Shaping a nanobody against an Aureispira cytochrome c domain

A leucine at the end of a helix, just before the chain runs into a loop, is the landmark of this site on the cytochrome c domain-containing protein from Aureispira. All structures and outcomes here are computed predictions, so real binding may differ.

Target sequence: MNQTIRWVLLPAFLCLISCTSETTVADTPQPTAKVTSSIESKEGKKLFLQHCASCHNMNMVDDMTGPALYKVTERWSNKEDLIHFIQNPQELINNNHERAVKIAALWPSEMTAFPQLDSVAIEAILAFVDEKGAKNK

Starting nanobody: QVKLEESGGGLVQAGRSLRLSCAASEHPFSNSAMGWFRQAPGKERESVAVIILKGDTISYADSVKGRFTISRDNAKKTLYLQMNSLKPEDTAVYYCAAKDLRKPSGFSWGQGTQVTVSS

This is the structural model for those sequences.
Amino acid sequence: MNQTIRWVLLPAFLCLISCTSETTVADTPQPTAKVTSSIESKEGKKLFLQHCASCHNMNMVDDMTGPALYKVTERWSNKEDLIHFIQNPQELINNNHERAVKIAALWPSEMTAFPQLDSVAIEAILAFVDEKGAKNK
Amino acid sequence: QVKLEESGGGLVQAGRSLRLSCAASEHPFSNSAMGWFRQAPGKERESVAVIILKGDTISYADSVKGRFTISRDNAKKTLYLQMNSLKPEDTAVYYCAAKDLRKPSGFSWGQGTQVTVSS
């Protein structure tokens, strides 16, 4: 009795084995994640100041014309909906998105649409929000 | 355009109660929110309690949960705010508001009623 059905999938080859050896760049500390995060925060700060700071407090913990933004991603069931809300709030409201409708009912000022901000730009903004809010909590 | 008129404000000692009423000129749209907002001197207007009429969803500000109760009487076209255990920080002008959630424009507002809570 045999159960051998493992055939047929051939990924040709890809042996693009970019096998970098373990001794790749020994004199580079592994701060890549930290450096990348710092760069995202600087771009996120610039974008926040350009688009968000007129209504959202820079300290992320106090309400202003709009809500305090510390931990805003935790208030959404998924980040993609938050990104779409920033790009086009009225679309989510018109589609009866539960979180978007609640925001529209609770806040007197309408949130402006930002269709020109792509997901990369918005993620940089959210990274800045998280960093700044963590310092001021 | 709905017209809103608040009543029931006044001066009250801390720990006591007030009931605010808001008479609406017409029934709200089914895709509407109604609520109470307040503005203290030098502060932005903030939500106190709102009802999202589709689904009857109620939300309260954290600072008033357990003390304030929003309710409505559709036959009378009236929104209520029962305010118990009042604190000096509840001192503000209280506004009734209605919003058609399908429109990108803002709320319809009443003229406001002053609530002053003395210690």

Numbering is sequential along each chain, not an antibody scheme. The leucine is target L106, and binder F37, S47 and V50 gather around it. Its neighbor, target A105, meets binder A33, V50, I52 and F107, while target P108 rests against binder F37, F107 and W109. Binder K99 adds a salt bridge to target E110. Each round edits the parent sequence, meaning the best design so far, and is compared with it.

Round 1 tries I52W/L101I/F107I, which is predicted to bind much more weakly. In the parent, CDR2 residue I52 lies against target V101 and A105. In CDR3, L101 contacts target A104 and hydrogen-bonds through its backbone to Q90, while F107 covers target A105 and P108. The variant has no reliable placement. All three positions stay hydrophobic, which suggests that shape matters, but no single edit can be blamed.

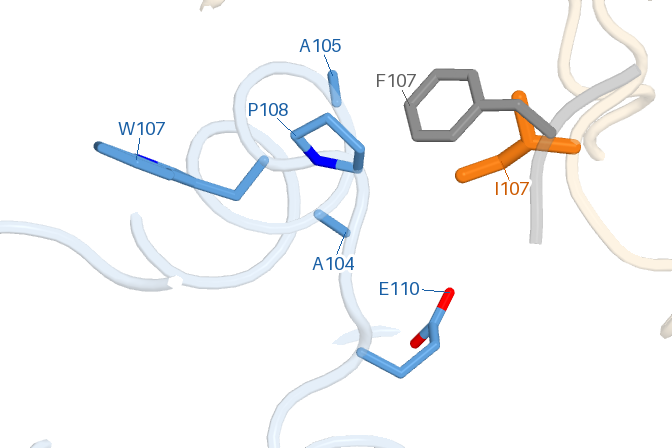
F107I laid onto the parent pose near target A105, W107 and P108, with the old side chain gray, the new one orange and target residues blue. The close-ups each come from a single predicted structure, whose polar contacts are dashed; the text follows the consensus of the predictions, so the two can differ.

Round 2 makes I52Y alone, and predicted binding is much weaker. Isoleucine fits against target V101 and A105, whereas tyrosine yields no dependable complex. A long aromatic ring is probably hard to accommodate so close to the helix.

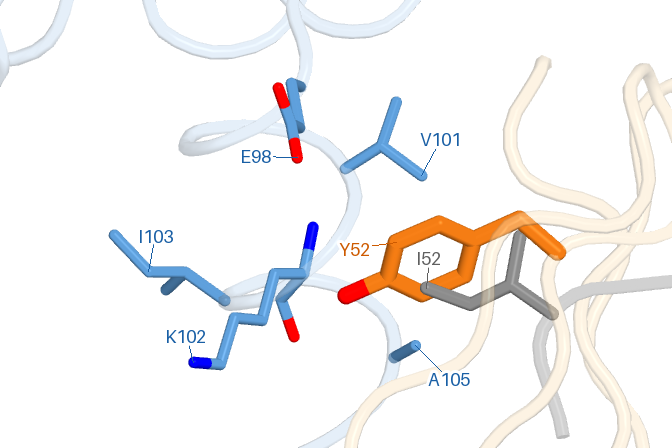
I52Y beside target V101, K102 and A105.

In round 3, A33Q/L101F/R102H is predicted to bind far more weakly. CDR1 residue A33 sits on target A105, L101 on target A104, and CDR3 residue R102 only grazes target Q90 and N94. The variant's position is uncertain. Enlarging two side chains that face alanines could crowd the interface, though the edits are not separated.

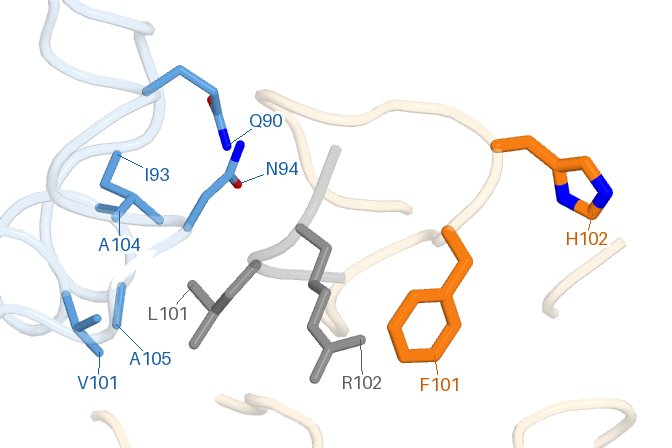
L101F and R102H laid onto the parent pose near target Q90, I93, N94 and A104.

Round 4 brings I52R/L101I/R102L, also expected to bind much more weakly. No convincing arrangement replaces the parent's helix contacts. Arginine puts a charge opposite nonpolar target V101 and A105, and isoleucine moves a branch nearer the backbone that bonds to target Q90. Either could hurt, as could losing the polar R102.

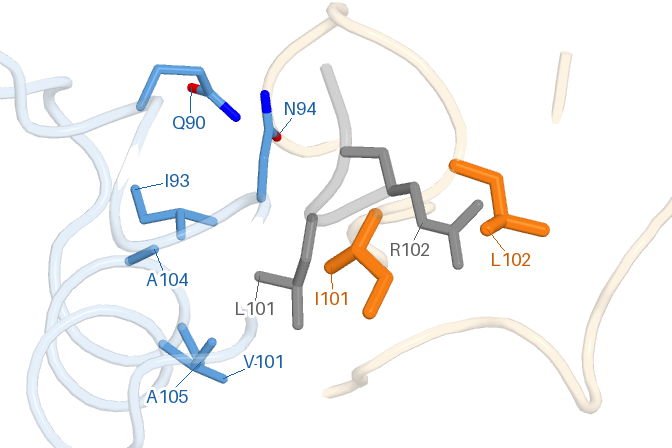
L101I and R102L laid onto the parent pose beside target Q90, N94 and A104.

With S59D/P104H/S105Y, round 5 is predicted to bind much more weakly. CDR2 residue S59 originally skims target K102 and L106. In CDR3, P104 leans on target Q90 and S105 brushes target E110. An aspartate near a lysine might look attractive, but the variant has no trustworthy pose to support a salt bridge, and the responsible edit is unknown.

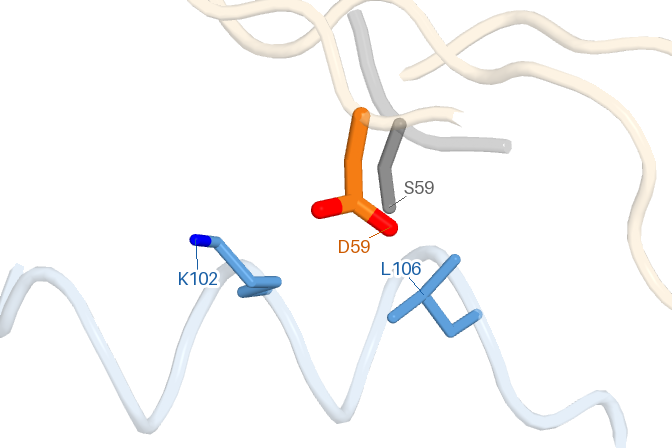
S59D near target K102 and L106.

Round 6 tests F107L, which is modelled to bind more weakly. The parent's ring spans target A105 and P108, and with leucine the binding geometry becomes unclear. Aromatic rings often stack well on proline, so a smaller aliphatic group may be an incomplete substitute.

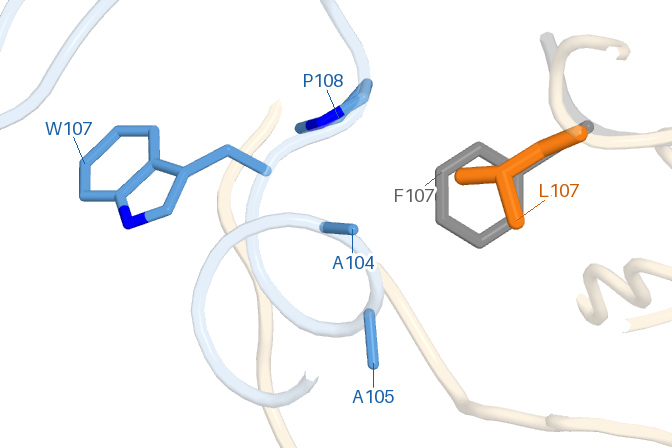
F107L laid onto the parent pose by target A105, W107 and P108.

For A33R in round 7, the prediction is much weaker binding. The binder's methyl group meets target A105, while the arginine variant cannot be placed with confidence. An alanine-to-alanine contact likely leaves too little room for a long, charged side chain.

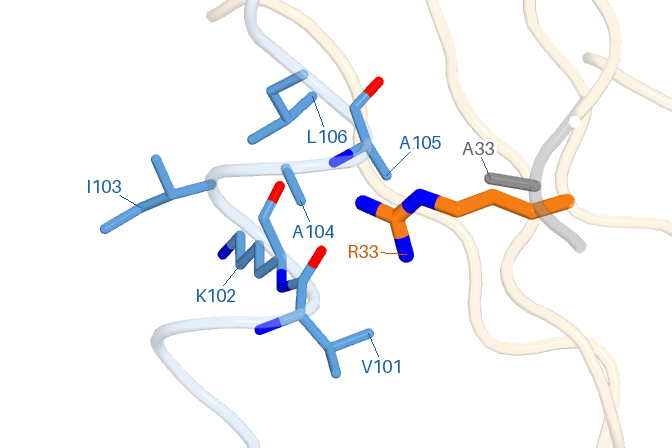
A33R laid onto the parent pose along target V101 through L106.

Round 8 combines I52L/R102I/F107T and is predicted to bind more weakly. It reshapes the contact with target V101 and A105, removes a charge near target N94 and takes the ring off target P108. No clear pose emerges. The result agrees with round 6, without showing whether leucine is tolerated at binder position 52.

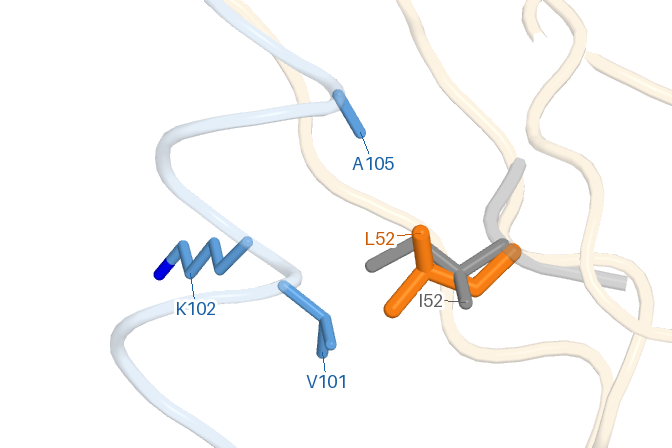
I52L next to target V101, K102 and A105.

Round 9, V50F/L101K/S105K, is expected to bind more weakly. CDR2 residue V50 normally nestles against target A105 and L106, where phenylalanine may be too large, and L101K puts a charge by target A104. Lysine at binder position 105 could in principle pair with target E110, but the variant's contacts are unresolved. The starting design is still the parent sequence.

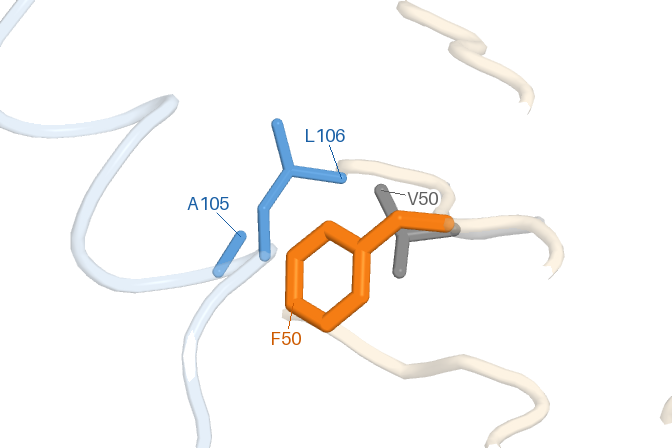
V50F laid onto the parent pose against target A105 and L106.

Round 10 makes S105F, which is predicted to bind more tightly. Where serine only brushes target E110, phenylalanine lies against it and forms a hydrogen bond to it through the binder backbone. Binder F107 also shifts from target A105 to W107. The new ring may settle CDR3 against the glutamate's nonpolar stem. S105F is carried forward.

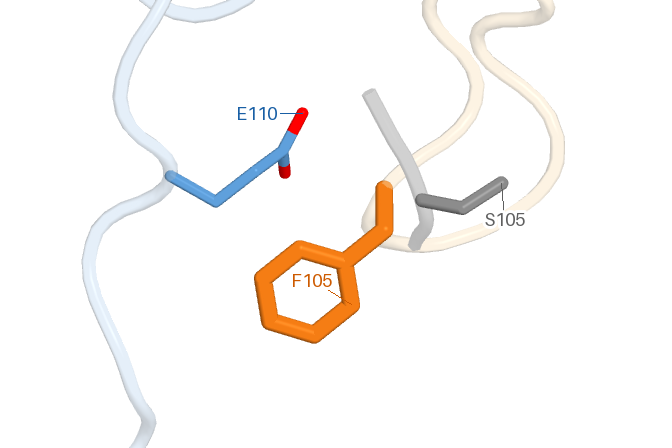
S105F beside target E110.

In round 11, P104A is predicted to bind much more weakly than this new parent. Proline contacts target Q90, and the alanine variant lacks a reliable pose. Proline also restricts the backbone, so in this particular sequence it may help hold CDR3 in shape.

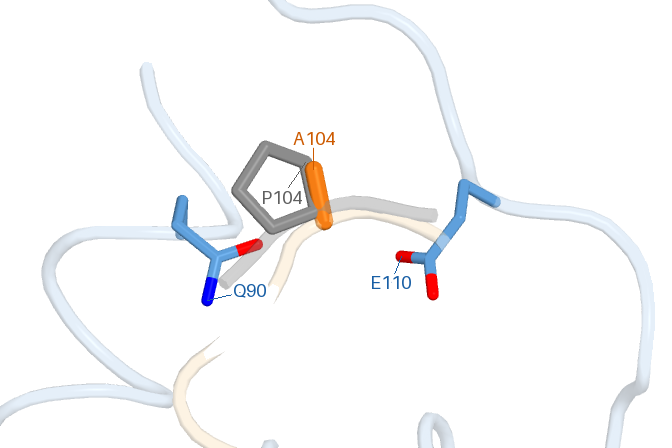
P104A near target Q90 and E110.

Round 12 tries F29S/N31H/P104A, and the design is predicted to bind more tightly. In CDR1, position 29 has no lasting target contact before or after, and N31H gives up a faint one with target N96. The new alanine loses proline's contact with target Q90 and just grazes E110. Elsewhere, binder L101 gains target A105, and binder R102 hydrogen-bonds to the backbone of target N94.

Since P104A alone goes the other way, one or both CDR1 edits evidently change its context, perhaps through how the loops sit together. Their direct contacts do not explain it. All three edits join the parent sequence.

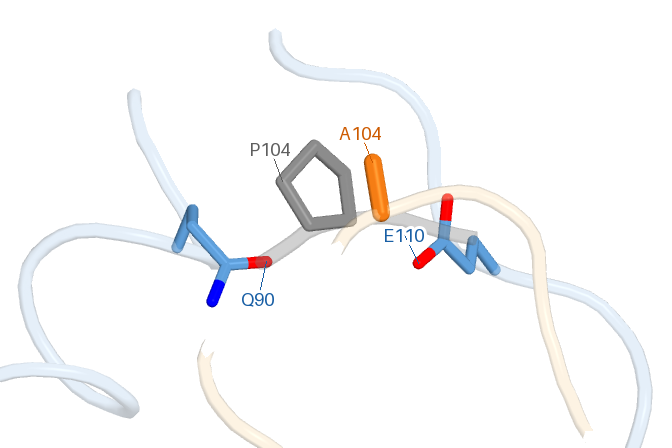
P104A, from the triple edit, with target Q90 and E110.

Round 13 applies I52Y/R102S/A104I, with much weaker binding predicted. It repeats the tyrosine opposite target V101 and A105, replaces the arginine now bonded to target N94, and adds bulk near target E110. The complex is no longer well defined. Round 2 makes I52Y a reasonable suspect, though the others may contribute.

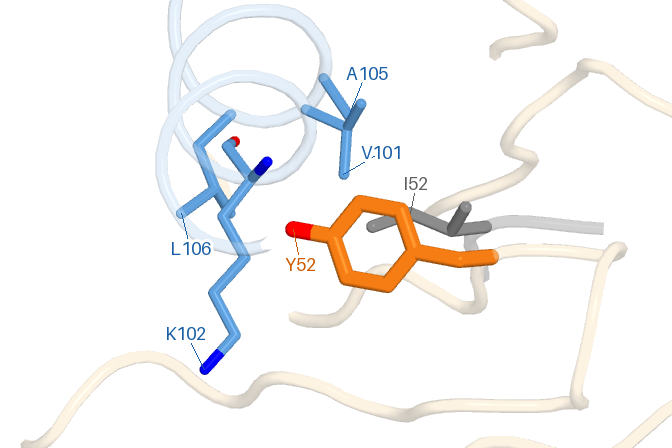
I52Y facing target V101, K102, A105 and L106.

K54P, in round 14, is computed to bind more tightly. This CDR2 lysine hardly reaches target N96, and proline makes no persistent contact. The changes lie elsewhere: binder S59 settles onto target L106, binder F107 returns from target W107 to A105, and binder L101 leaves target A105. Proline may act indirectly by stiffening CDR2. The edit is kept.

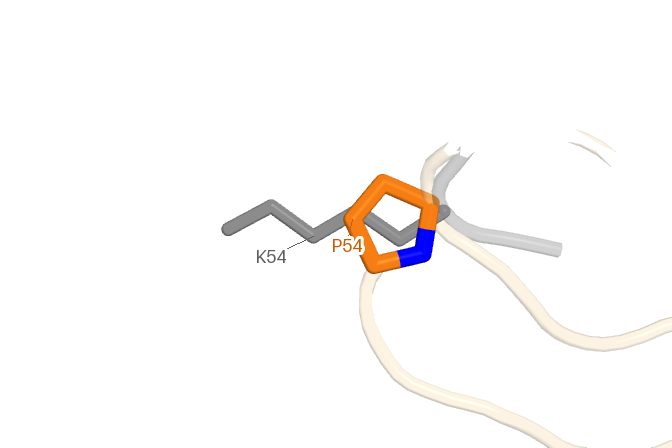
K54P with the old binder laid onto the new pose and no target residue close enough to draw.

Round 15 introduces K99N/K103Q/G106I in CDR3 and is predicted to bind far more weakly. K99 has a salt bridge to target E110 and a hydrogen bond to the backbone of target A104, whereas asparagine merely skims that alanine. K103Q drops a slight contact with target E110, and G106I loses a backbone hydrogen bond to it.

Binder A104 and F105 gain contact with target I93, and F105 with target S109, but binder S59 and F107 come away from target L106 and A105, respectively. The added packing apparently cannot make up for these losses, particularly around E110, although no edit is isolated.

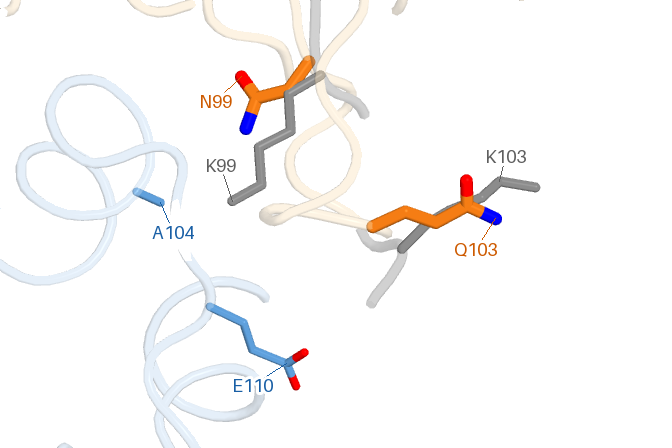
K99N and K103Q with target A104 and E110.

Round 16 makes L101G, which is expected to bind much more weakly. In the current parent, leucine spans target I93 and A104 while its backbone bonds to Q90. Glycine leaves no credible pose. It could still form that backbone bond, so the side chain's packing, or its restraint on the loop, is probably what matters.

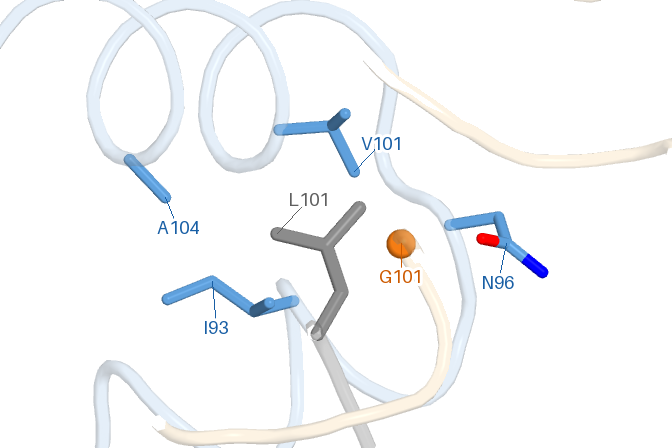
L101G among target I93, N96, V101 and A104.

In round 17, S59Q is predicted to bind about as tightly as the parent. Glutamine rests on target L106 as serine does, and binder R102 gains a hydrogen bond to target N96 without evident benefit. The position seems to accept either neutral polar side chain. Serine stays.

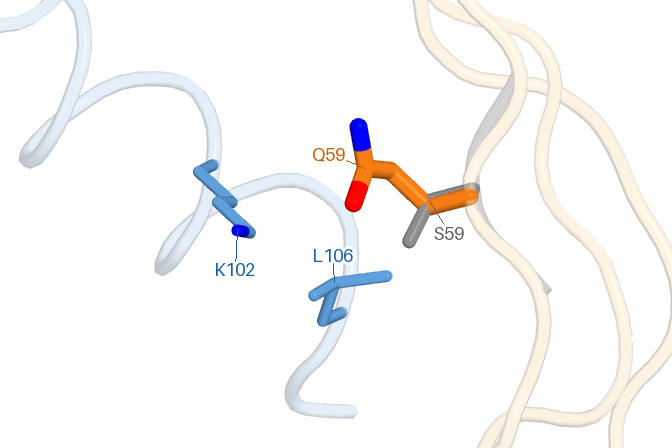
S59Q beside target K102 and L106.

Round 18 restores proline with A104P, leaving predicted binding essentially unchanged. Both residues only skim target Q90 and E110, although binder K99 loses its hydrogen bond to the backbone of target A104. The strong preference for proline in round 11 therefore appears to depend on the surrounding sequence. The parent keeps alanine.

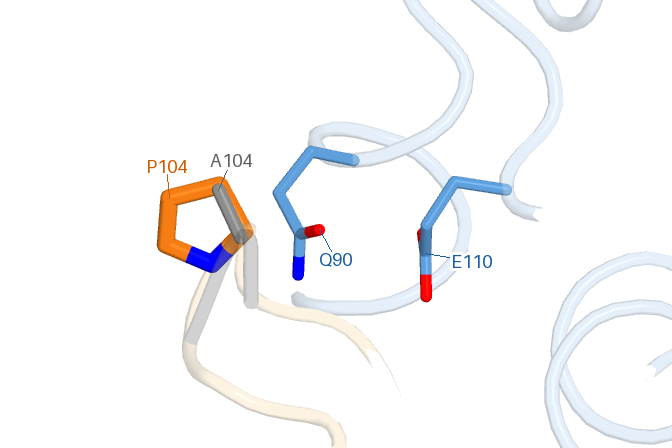
Binder A104P near target Q90 and E110.

The best design is the one from round 14, carrying F29S/N31H/K54P/P104A/S105F. It is predicted to bind much more tightly than the start, with a confidently modelled interface.

Final nanobody: QVKLEESGGGLVQAGRSLRLSCAASEHPSSHSAMGWFRQAPGKERESVAVIILPGDTISYADSVKGRFTISRDNAKKTLYLQMNSLKPEDTAVYYCAAKDLRKAFGFSWGQGTQVTVSS

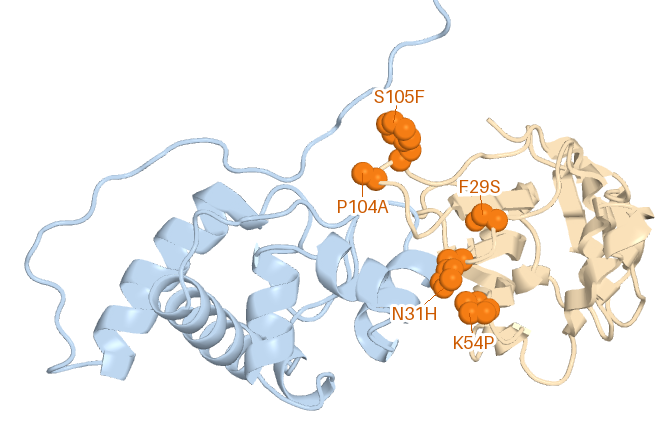
The whole final complex, with the target pale blue, the binder pale orange and side chains that differ from the start as orange spheres.

For this target, the predictions favor a close nonpolar fit around A105, L106 and P108. Keep binder A33 small and V50 and I52 compact and aliphatic against the helix. Retain aromatic F107 over target A105 and P108, and a neutral residue such as serine or glutamine at binder position 59. Framework residues F37, R45, S47 and W109 complete this patch, and binder E44 reaches target M64, though none of these is tested by an edit.

In CDR3, the predictions favor leucine at 101 against target I93 and A104, with polar anchors around it. Binder K99 and the backbone of G106 engage target E110, the L101 backbone bonds to target Q90, and R102 bonds to the backbone of target N94. Phenylalanine at binder position 105 and proline at 54 are also favored, although neither is a main contact in the final complex, so loop shape probably deserves as much attention as direct contact. They disfavor bulky or charged replacements facing target A105, removing the L101 side chain or the F107 ring, and trading the bonds to target E110 for extra hydrophobic contact.